# Reading substitutions in a minibinder against bacterial glutaredoxin

The target is a bacterial glutaredoxin.

Target sequence: MAKVEIYTKAYCPYCMRAVMLLRQKQVAYNEYRIDQQPELRPQMLERANGGSTVPQIFINDQHIGGCDEMMALEARGELDPLLA

Starting minibinder sequence: ALERFKEIRDILQDYLDNPGEDHSDVSFQFFKDAGELVIEVAERKFPDLDDEFMEGSRGDDFTAKEFVRLLNRYVKKLVALLQ

Nothing here is measured in a lab: the structures and the effect of each substitution are computed predictions.

## Trial 1: F67E

What happens when F67, an aromatic residue in the binder's fourth helix, becomes a negatively charged glutamate?

Prediction: The modelled interaction stays about the same, and the starting design is kept. F67 rests against target Y11, P13 and M16, whereas E67 keeps only Y11 and lies near the like charge of target D35.

Other contacts shift too. Binder F28 gains target R33, and binder F31 gains target A10 and M16. Meanwhile, binder F28 and A64 leave target Y11, and binder D61 loses its salt bridge to target K9. These gains and losses may offset each other.

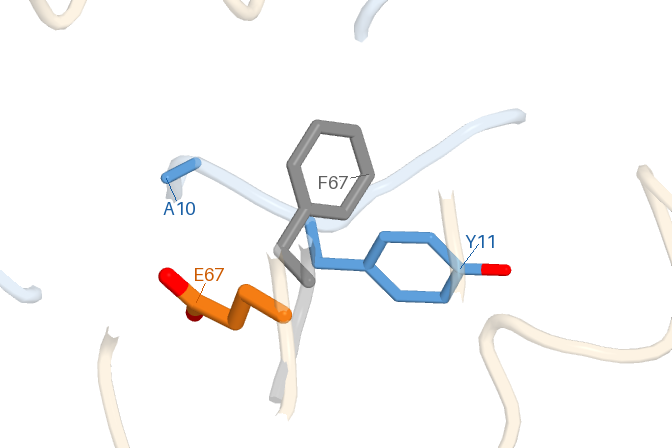
F67E is shown near target A10 and Y11, with the old binder laid onto the new pose, the old side chain gray, the new one orange and target residues blue. Only one of the repeated predictions is pictured each time, with dashes for its possible hydrogen bonds; only those that persist from model to model count as bonds in the text.

## Trial 2: F62Y

Does adding a hydroxyl to the binder's loop residue F62, making it tyrosine, matter?

Prediction: Binding is expected to be essentially unchanged, so F62 stays. Either ring only grazes target Y11, which suggests that the hydroxyl has little to engage.

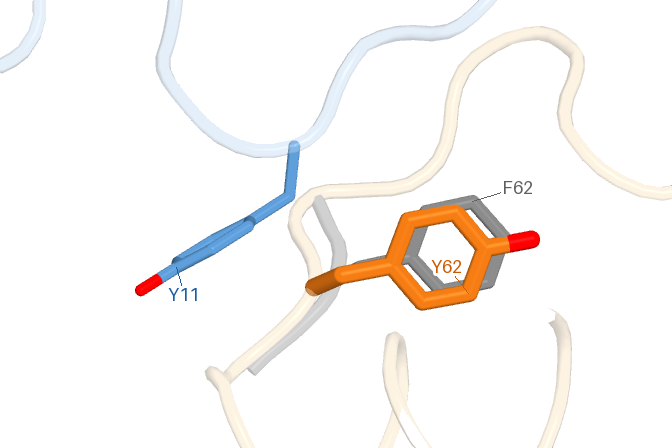
F62Y is shown beside target Y11.

## Trial 3: T63W

How does the same binder loop respond when the small T63 becomes tryptophan?

Prediction: The modelled interaction gets much weaker, and the substitution is dropped. T63 only brushes target Y11, yet with W63 the binder can no longer be placed reliably on the target. The loop may lack room for a large ring or depend on threonine for its shape.

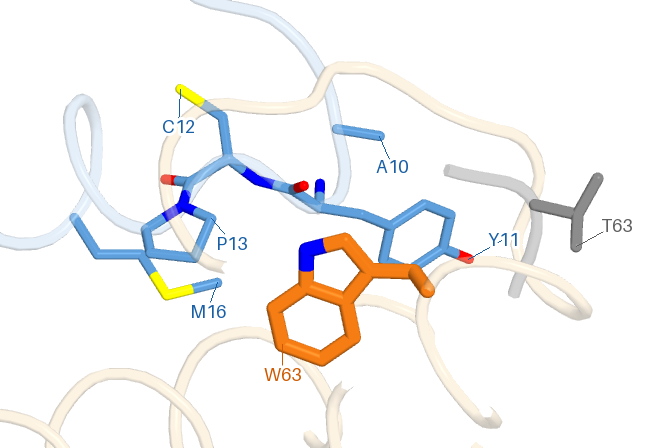
The T63W variant is laid onto the earlier design's pose, near target A10, Y11, C12, P13 and M16.

## Trial 4: R58L

What follows when leucine replaces the positively charged R58 in the binder's loop?

Prediction: Modelled binding holds about level, and R58 is retained. Arginine lies against target Y14 and hydrogen-bonds to it, while leucine keeps only the packing. Binder D61 also loses its salt bridge to target K9. Neither polar contact appears essential in this design.

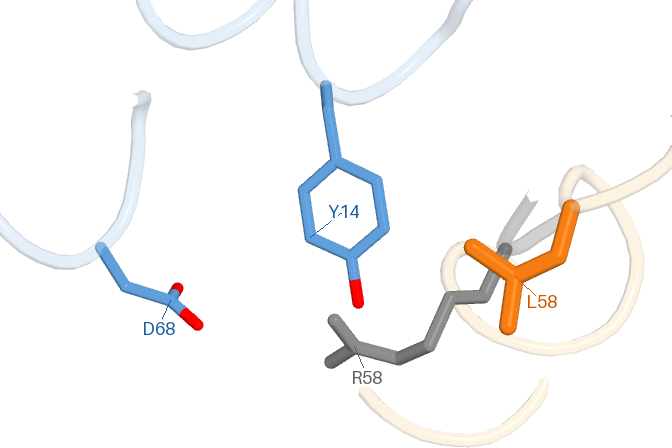
R58L is shown with target Y14 and D68.

## Trial 5: L70F

What does a phenylalanine ring do in place of L70, in the binder's fourth helix?

Prediction: This substitution is predicted to strengthen binding, and it is carried forward in the best design so far. L70 has no consistent contact with the target, and F70 just reaches target P13. Binder D60, meanwhile, loses a backbone hydrogen bond to target K9. These contacts hardly explain the gain, though the larger ring might improve packing within the binder.

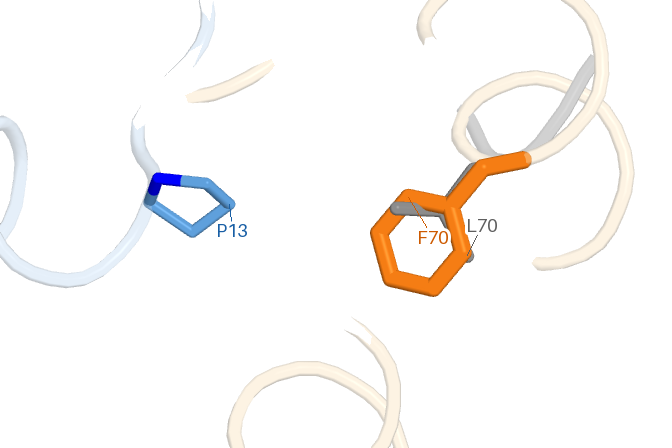
L70F is shown next to target P13.

## Trial 6: E40K

Does reversing the charge of E40 in the binder's second helix make a difference?

Prediction: Computed binding changes little, so E40 remains. Glutamate and lysine both merely skim target M20, with no salt bridge to make or break. Binder M54 loses its backbone hydrogen bond to target Y14 at no evident cost.

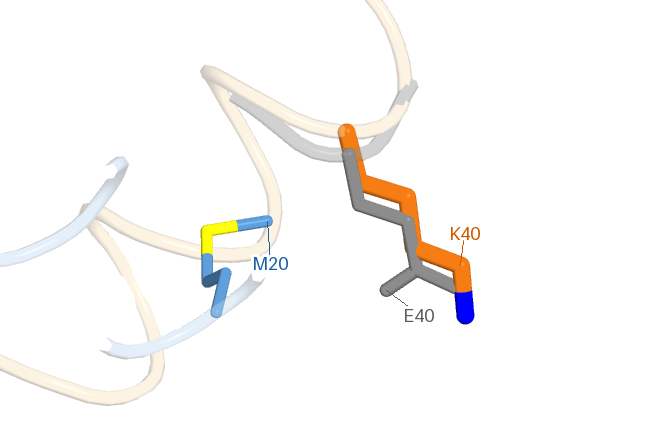
E40K is shown beside target M20.

## Trial 7: F67I

With F70 now in the same helix, how does isoleucine fare in place of binder F67?

Prediction: Isoleucine is predicted to weaken binding greatly, and F67 stays. The ring spans target Y11, P13 and M16, while the variant has no dependable bound arrangement. Lost packing is a possible cause, but glutamate is tolerated here in the starting design, so the need for the ring may depend on having F70 nearby.

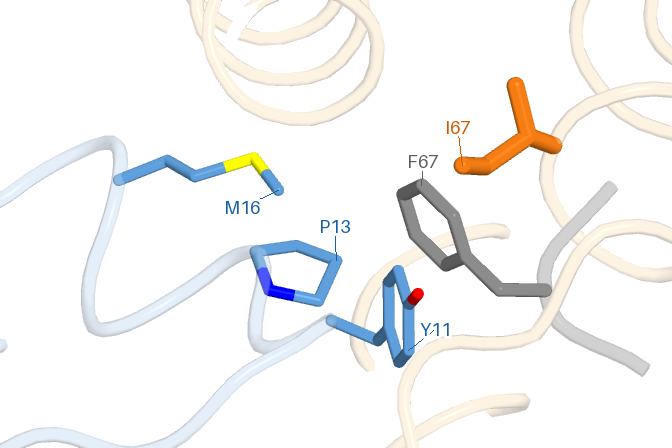
The F67I variant is laid onto the earlier design's pose, with target Y11, P13 and M16.

## Trial 8: R58W

What if the binder's loop residue R58 becomes tryptophan?

Prediction: The modelled interaction gets weaker, so arginine is kept. In the best design so far, R58 packs against and hydrogen-bonds to target Y14, and also forms a salt bridge with target D68. W58 manages only a glancing touch on Y14. Leucine preserves the Y14 packing and is tolerated in trial 4, so losing that packing may matter, as may losing the salt bridge.

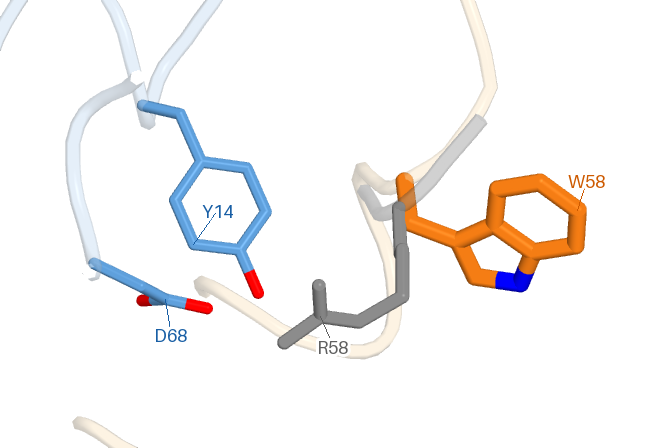
R58W is shown with target Y14 and D68.

## Trial 9: F67M

How does methionine, hydrophobic and flexible, compare with phenylalanine at binder position 67?

Prediction: Modelled binding becomes far weaker, and F67 again stays. The variant cannot be positioned with confidence, so it is unclear whether methionine reaches the ring's partners, target Y11, P13 and M16. Together with isoleucine, this suggests that hydrophobicity alone is not enough here in the design carrying F70.

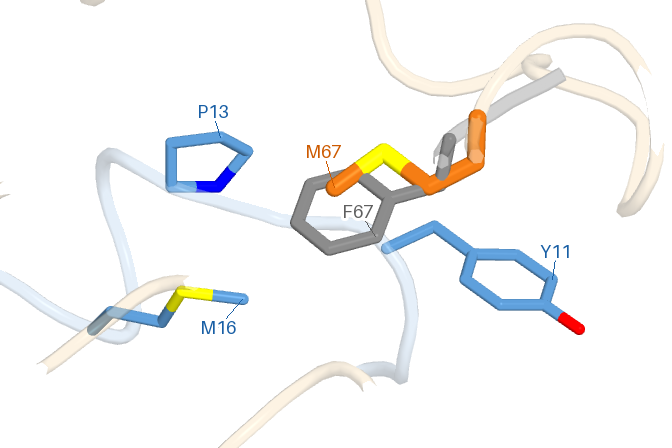
F67M is shown with target Y11, P13 and M16.

## Trial 10: T63F

What is the effect of phenylalanine at the binder's loop position T63?

Prediction: It is predicted to weaken binding sharply and is set aside. Threonine's light touch on target Y11 gives way to a complex too uncertain to interpret. Two aromatic replacements now behave alike, hinting that the loop needs a small or polar residue here for reasons that direct contacts do not reveal.

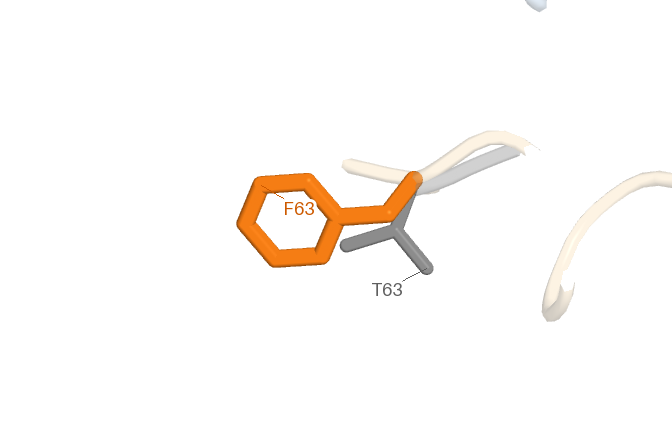
T63F is shown with no target residue close enough to draw.

## Trial 11: F28E

What happens when glutamate replaces the aromatic F28 in the binder's second helix?

Prediction: The modelled interaction gets much stronger, and E28 joins F70 in the best design so far. F28 lies against target A10, Y11 and R33. E28 instead forms a salt bridge with R33, while binder I39 gains contact with target R17. Pairing opposite charges probably outweighs both the lost ring packing and the nearby negative charge of target D35.

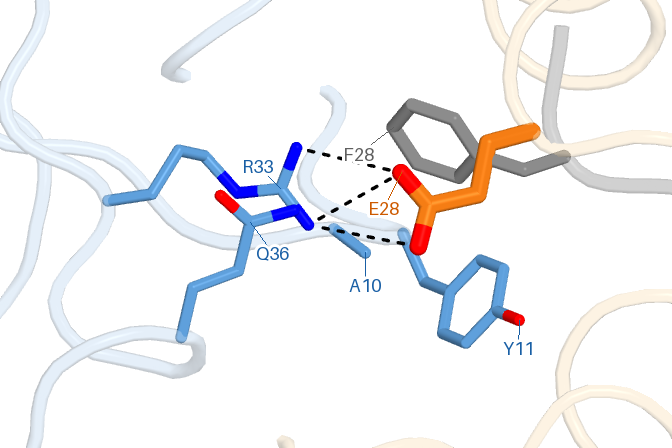
F28E is shown with target A10, Y11, R33 and Q36.

## Trial 12: F31L

One turn along that binder helix, what comes of trimming F31 to leucine?

Prediction: Leucine is predicted to strengthen binding and is carried forward. Both side chains pack against target Y11, but with L31 present, binder E28 also settles against target A10 and Y11. Binder I39 loses its contact with target R17. The smaller side chain may let its neighbor fit more closely, so the benefit could lie beside the substituted position.

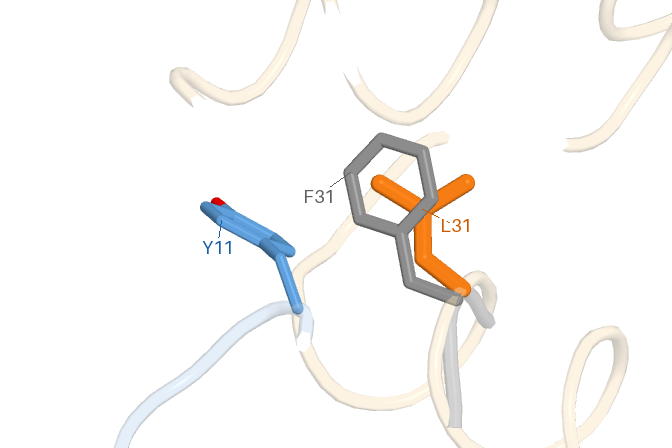
F31L is shown beside target Y11.

## Trial 13: D51R

Does swapping the negative D51 for a positive arginine in the binder's third helix have an effect?

Prediction: The modelled interaction is about as strong as before, and D51 is kept. Neither residue makes lasting contact with the target, which probably explains why the charge matters so little.

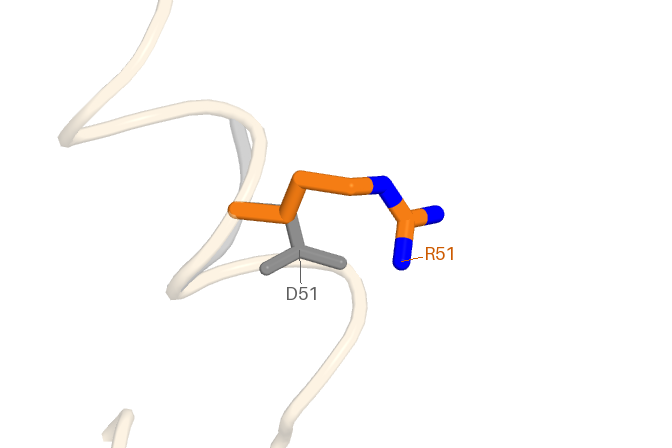
D51R is shown with no target residue near enough to draw.

## Trial 14: E28V

How does a small, nonpolar valine fare in place of binder E28?

Prediction: Valine is predicted to weaken binding, so E28 stays. V28 still touches target Y11 but gives up target A10 and the salt bridge to target R33. The positive charge of binder K32 now lies near target R33 instead of target R23, and binder R58 loses its salt bridge to target D68. Removing the like charge near target D35 apparently does not repay these losses.

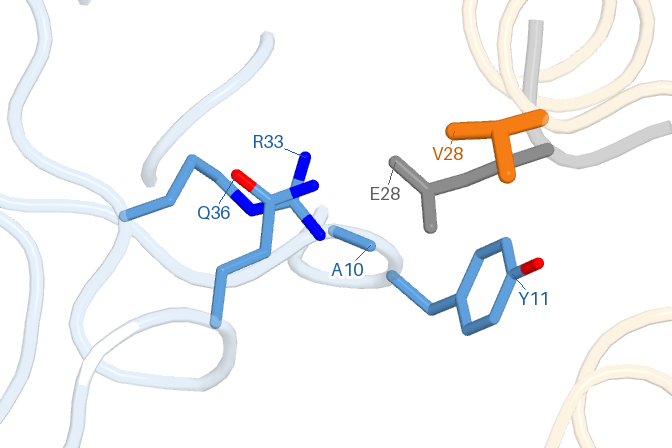
E28V is shown with target A10, Y11, R33 and Q36.

## Trial 15: E28W

And what does the broad ring of tryptophan do at binder position 28?

Prediction: The modelled interaction gets weaker, and glutamate is retained. W28 covers target A10, Y11 and M16 but cannot form the salt bridge with target R33, and binder E36 loses its own contact with M16. Phenylalanine, valine and tryptophan all trail glutamate here, suggesting that charge counts for more than nonpolar surface.

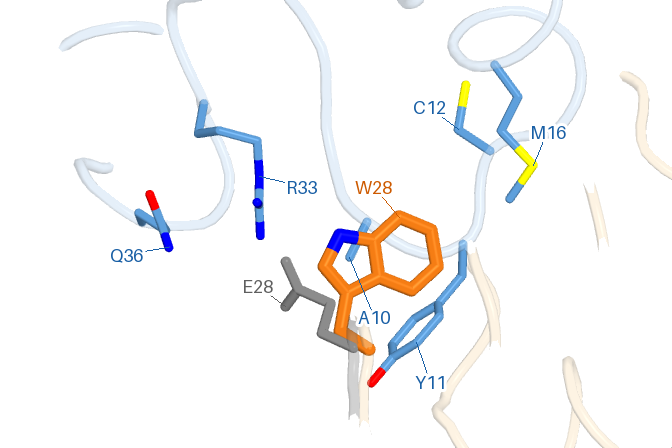
E28W is shown with target A10, Y11, C12, M16, R33 and Q36.

## Trial 16: E36L

What results when E36, in the binder's second helix, becomes leucine?

Prediction: This substitution is predicted to weaken binding and is not kept. E36 lies along target M16 and M20 and forms a salt bridge with target R23, whereas L36 retains only M16. Glutamate seems to do two jobs, with its carbon stem meeting the methionines and its charged tip meeting the arginine.

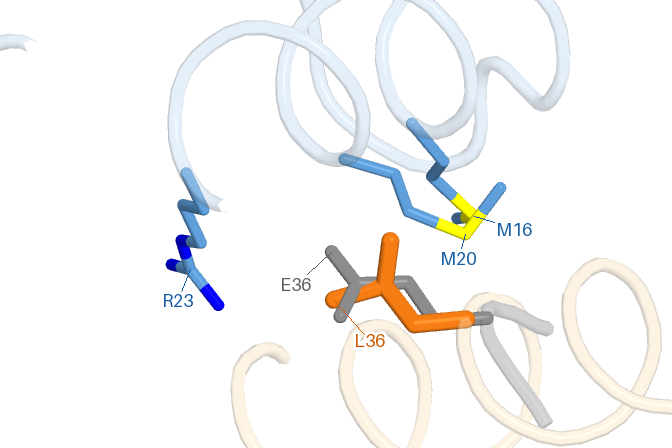
E36L is shown with target M16, M20 and R23.

## Trial 17: R4K

Does it matter whether position 4, in the binder's first helix, holds arginine or lysine?

Prediction: Expected binding is much the same, and R4 remains. The substitution preserves the positive charge at a position where neither side chain steadily engages the target.

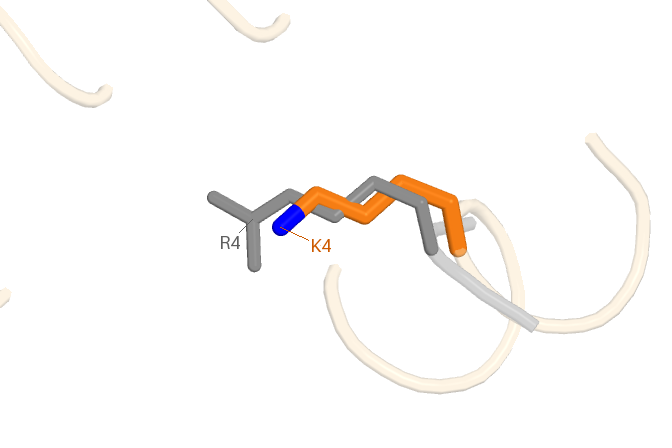
R4K is shown without target residues, as none is close enough.

## Trial 18: A64L

What happens when A64, in the binder's fourth helix, grows into leucine?

Prediction: There is no clear change in modelled binding, so alanine stays. Both residues sit against target Y11. The extra carbons appear to fit, but they find no new partner.

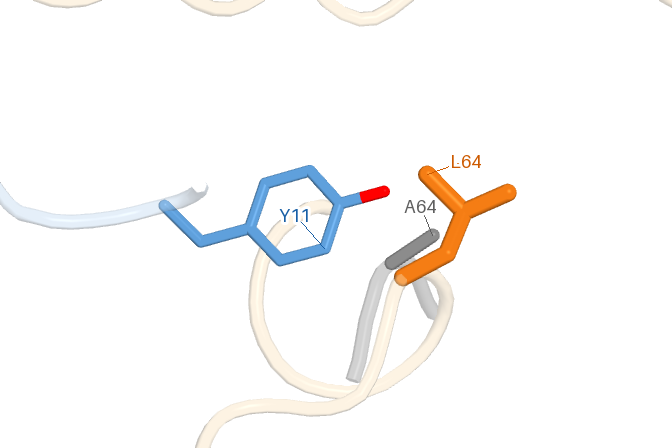
A64L is shown beside target Y11.

## Trial 19: D61E

What does lengthening the binder's loop residue D61 to glutamate do?

Prediction: The modelled interaction stays about level, and D61 is kept. E61 maintains the salt bridge with target K9 and adds one with target R41. The added contact brings no clear benefit, perhaps because ordering a longer side chain and displacing its water offset the attraction.

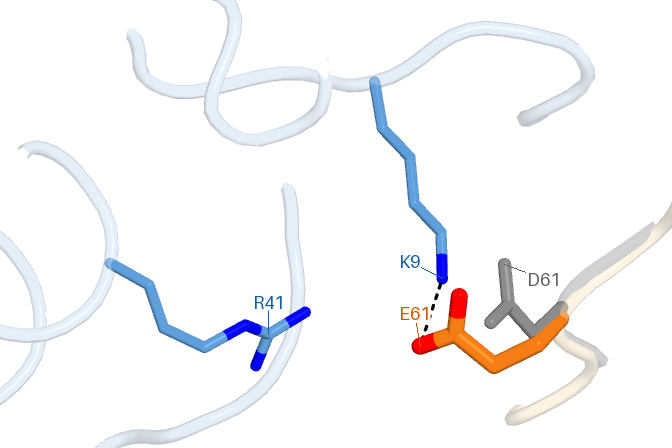
D61E is shown with target K9 and R41.

## The final design: F28E+F31L+L70F

The best design overall carries F28E+F31L+L70F. Its interface is modelled with confidence, and it is predicted to bind much more strongly than the starting design.

Final sequence: ALERFKEIRDILQDYLDNPGEDHSDVSEQFLKDAGELVIEVAERKFPDLDDEFMEGSRGDDFTAKEFVRFLNRYVKKLVALLQ

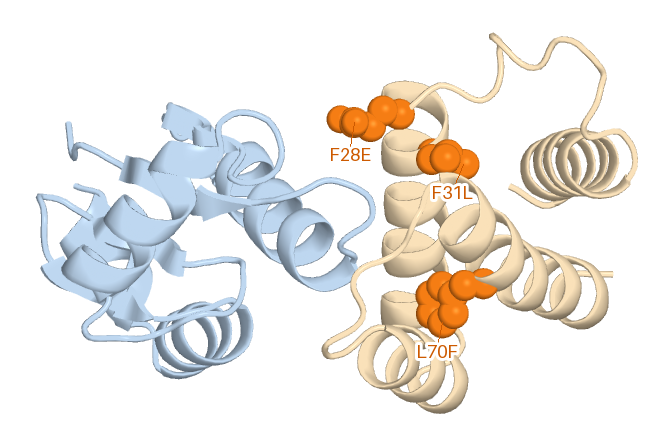
The whole final complex is shown with the target pale blue, the binder pale orange and the side chains of F28E+F31L+L70F as orange spheres.

## What this target wants from a binder

The predictions favor a largely nonpolar center covering target Y11, P13, Y14, M16 and M20. Binder L31, F62, A64 and F67 gather around target Y11, while binder I39, F53, M54, S57 and F67 surround target P13. Binder I39 also reaches both target methionines, and binder M54 meets target Y14. Leucine is preferred to phenylalanine at binder position 31, and the reverse holds at 70. Binder positions 39, 53, 54 and 57 are never varied, so their roles rest on modelled contacts alone.

Around that center, the predictions favor complementary charges, most clearly binder E28 facing target R33 and binder E36 facing target R23. Binder D50, R58 and D61 pair with target R17, D68 and K9 respectively, though the evidence that these charges are needed is thinner. At binder position 58, a side chain that stays against target Y14 appears preferable, and at 61 either acidic residue serves.

The predictions argue against nonpolar replacements for binder E28 or E36, tryptophan at 58, and large aromatic residues at 63. With F70 present, they also strongly favor keeping F67 over isoleucine or methionine. The substitutions tried at binder positions 4, 40, 51, 62 and 64 leave predicted binding about where it is.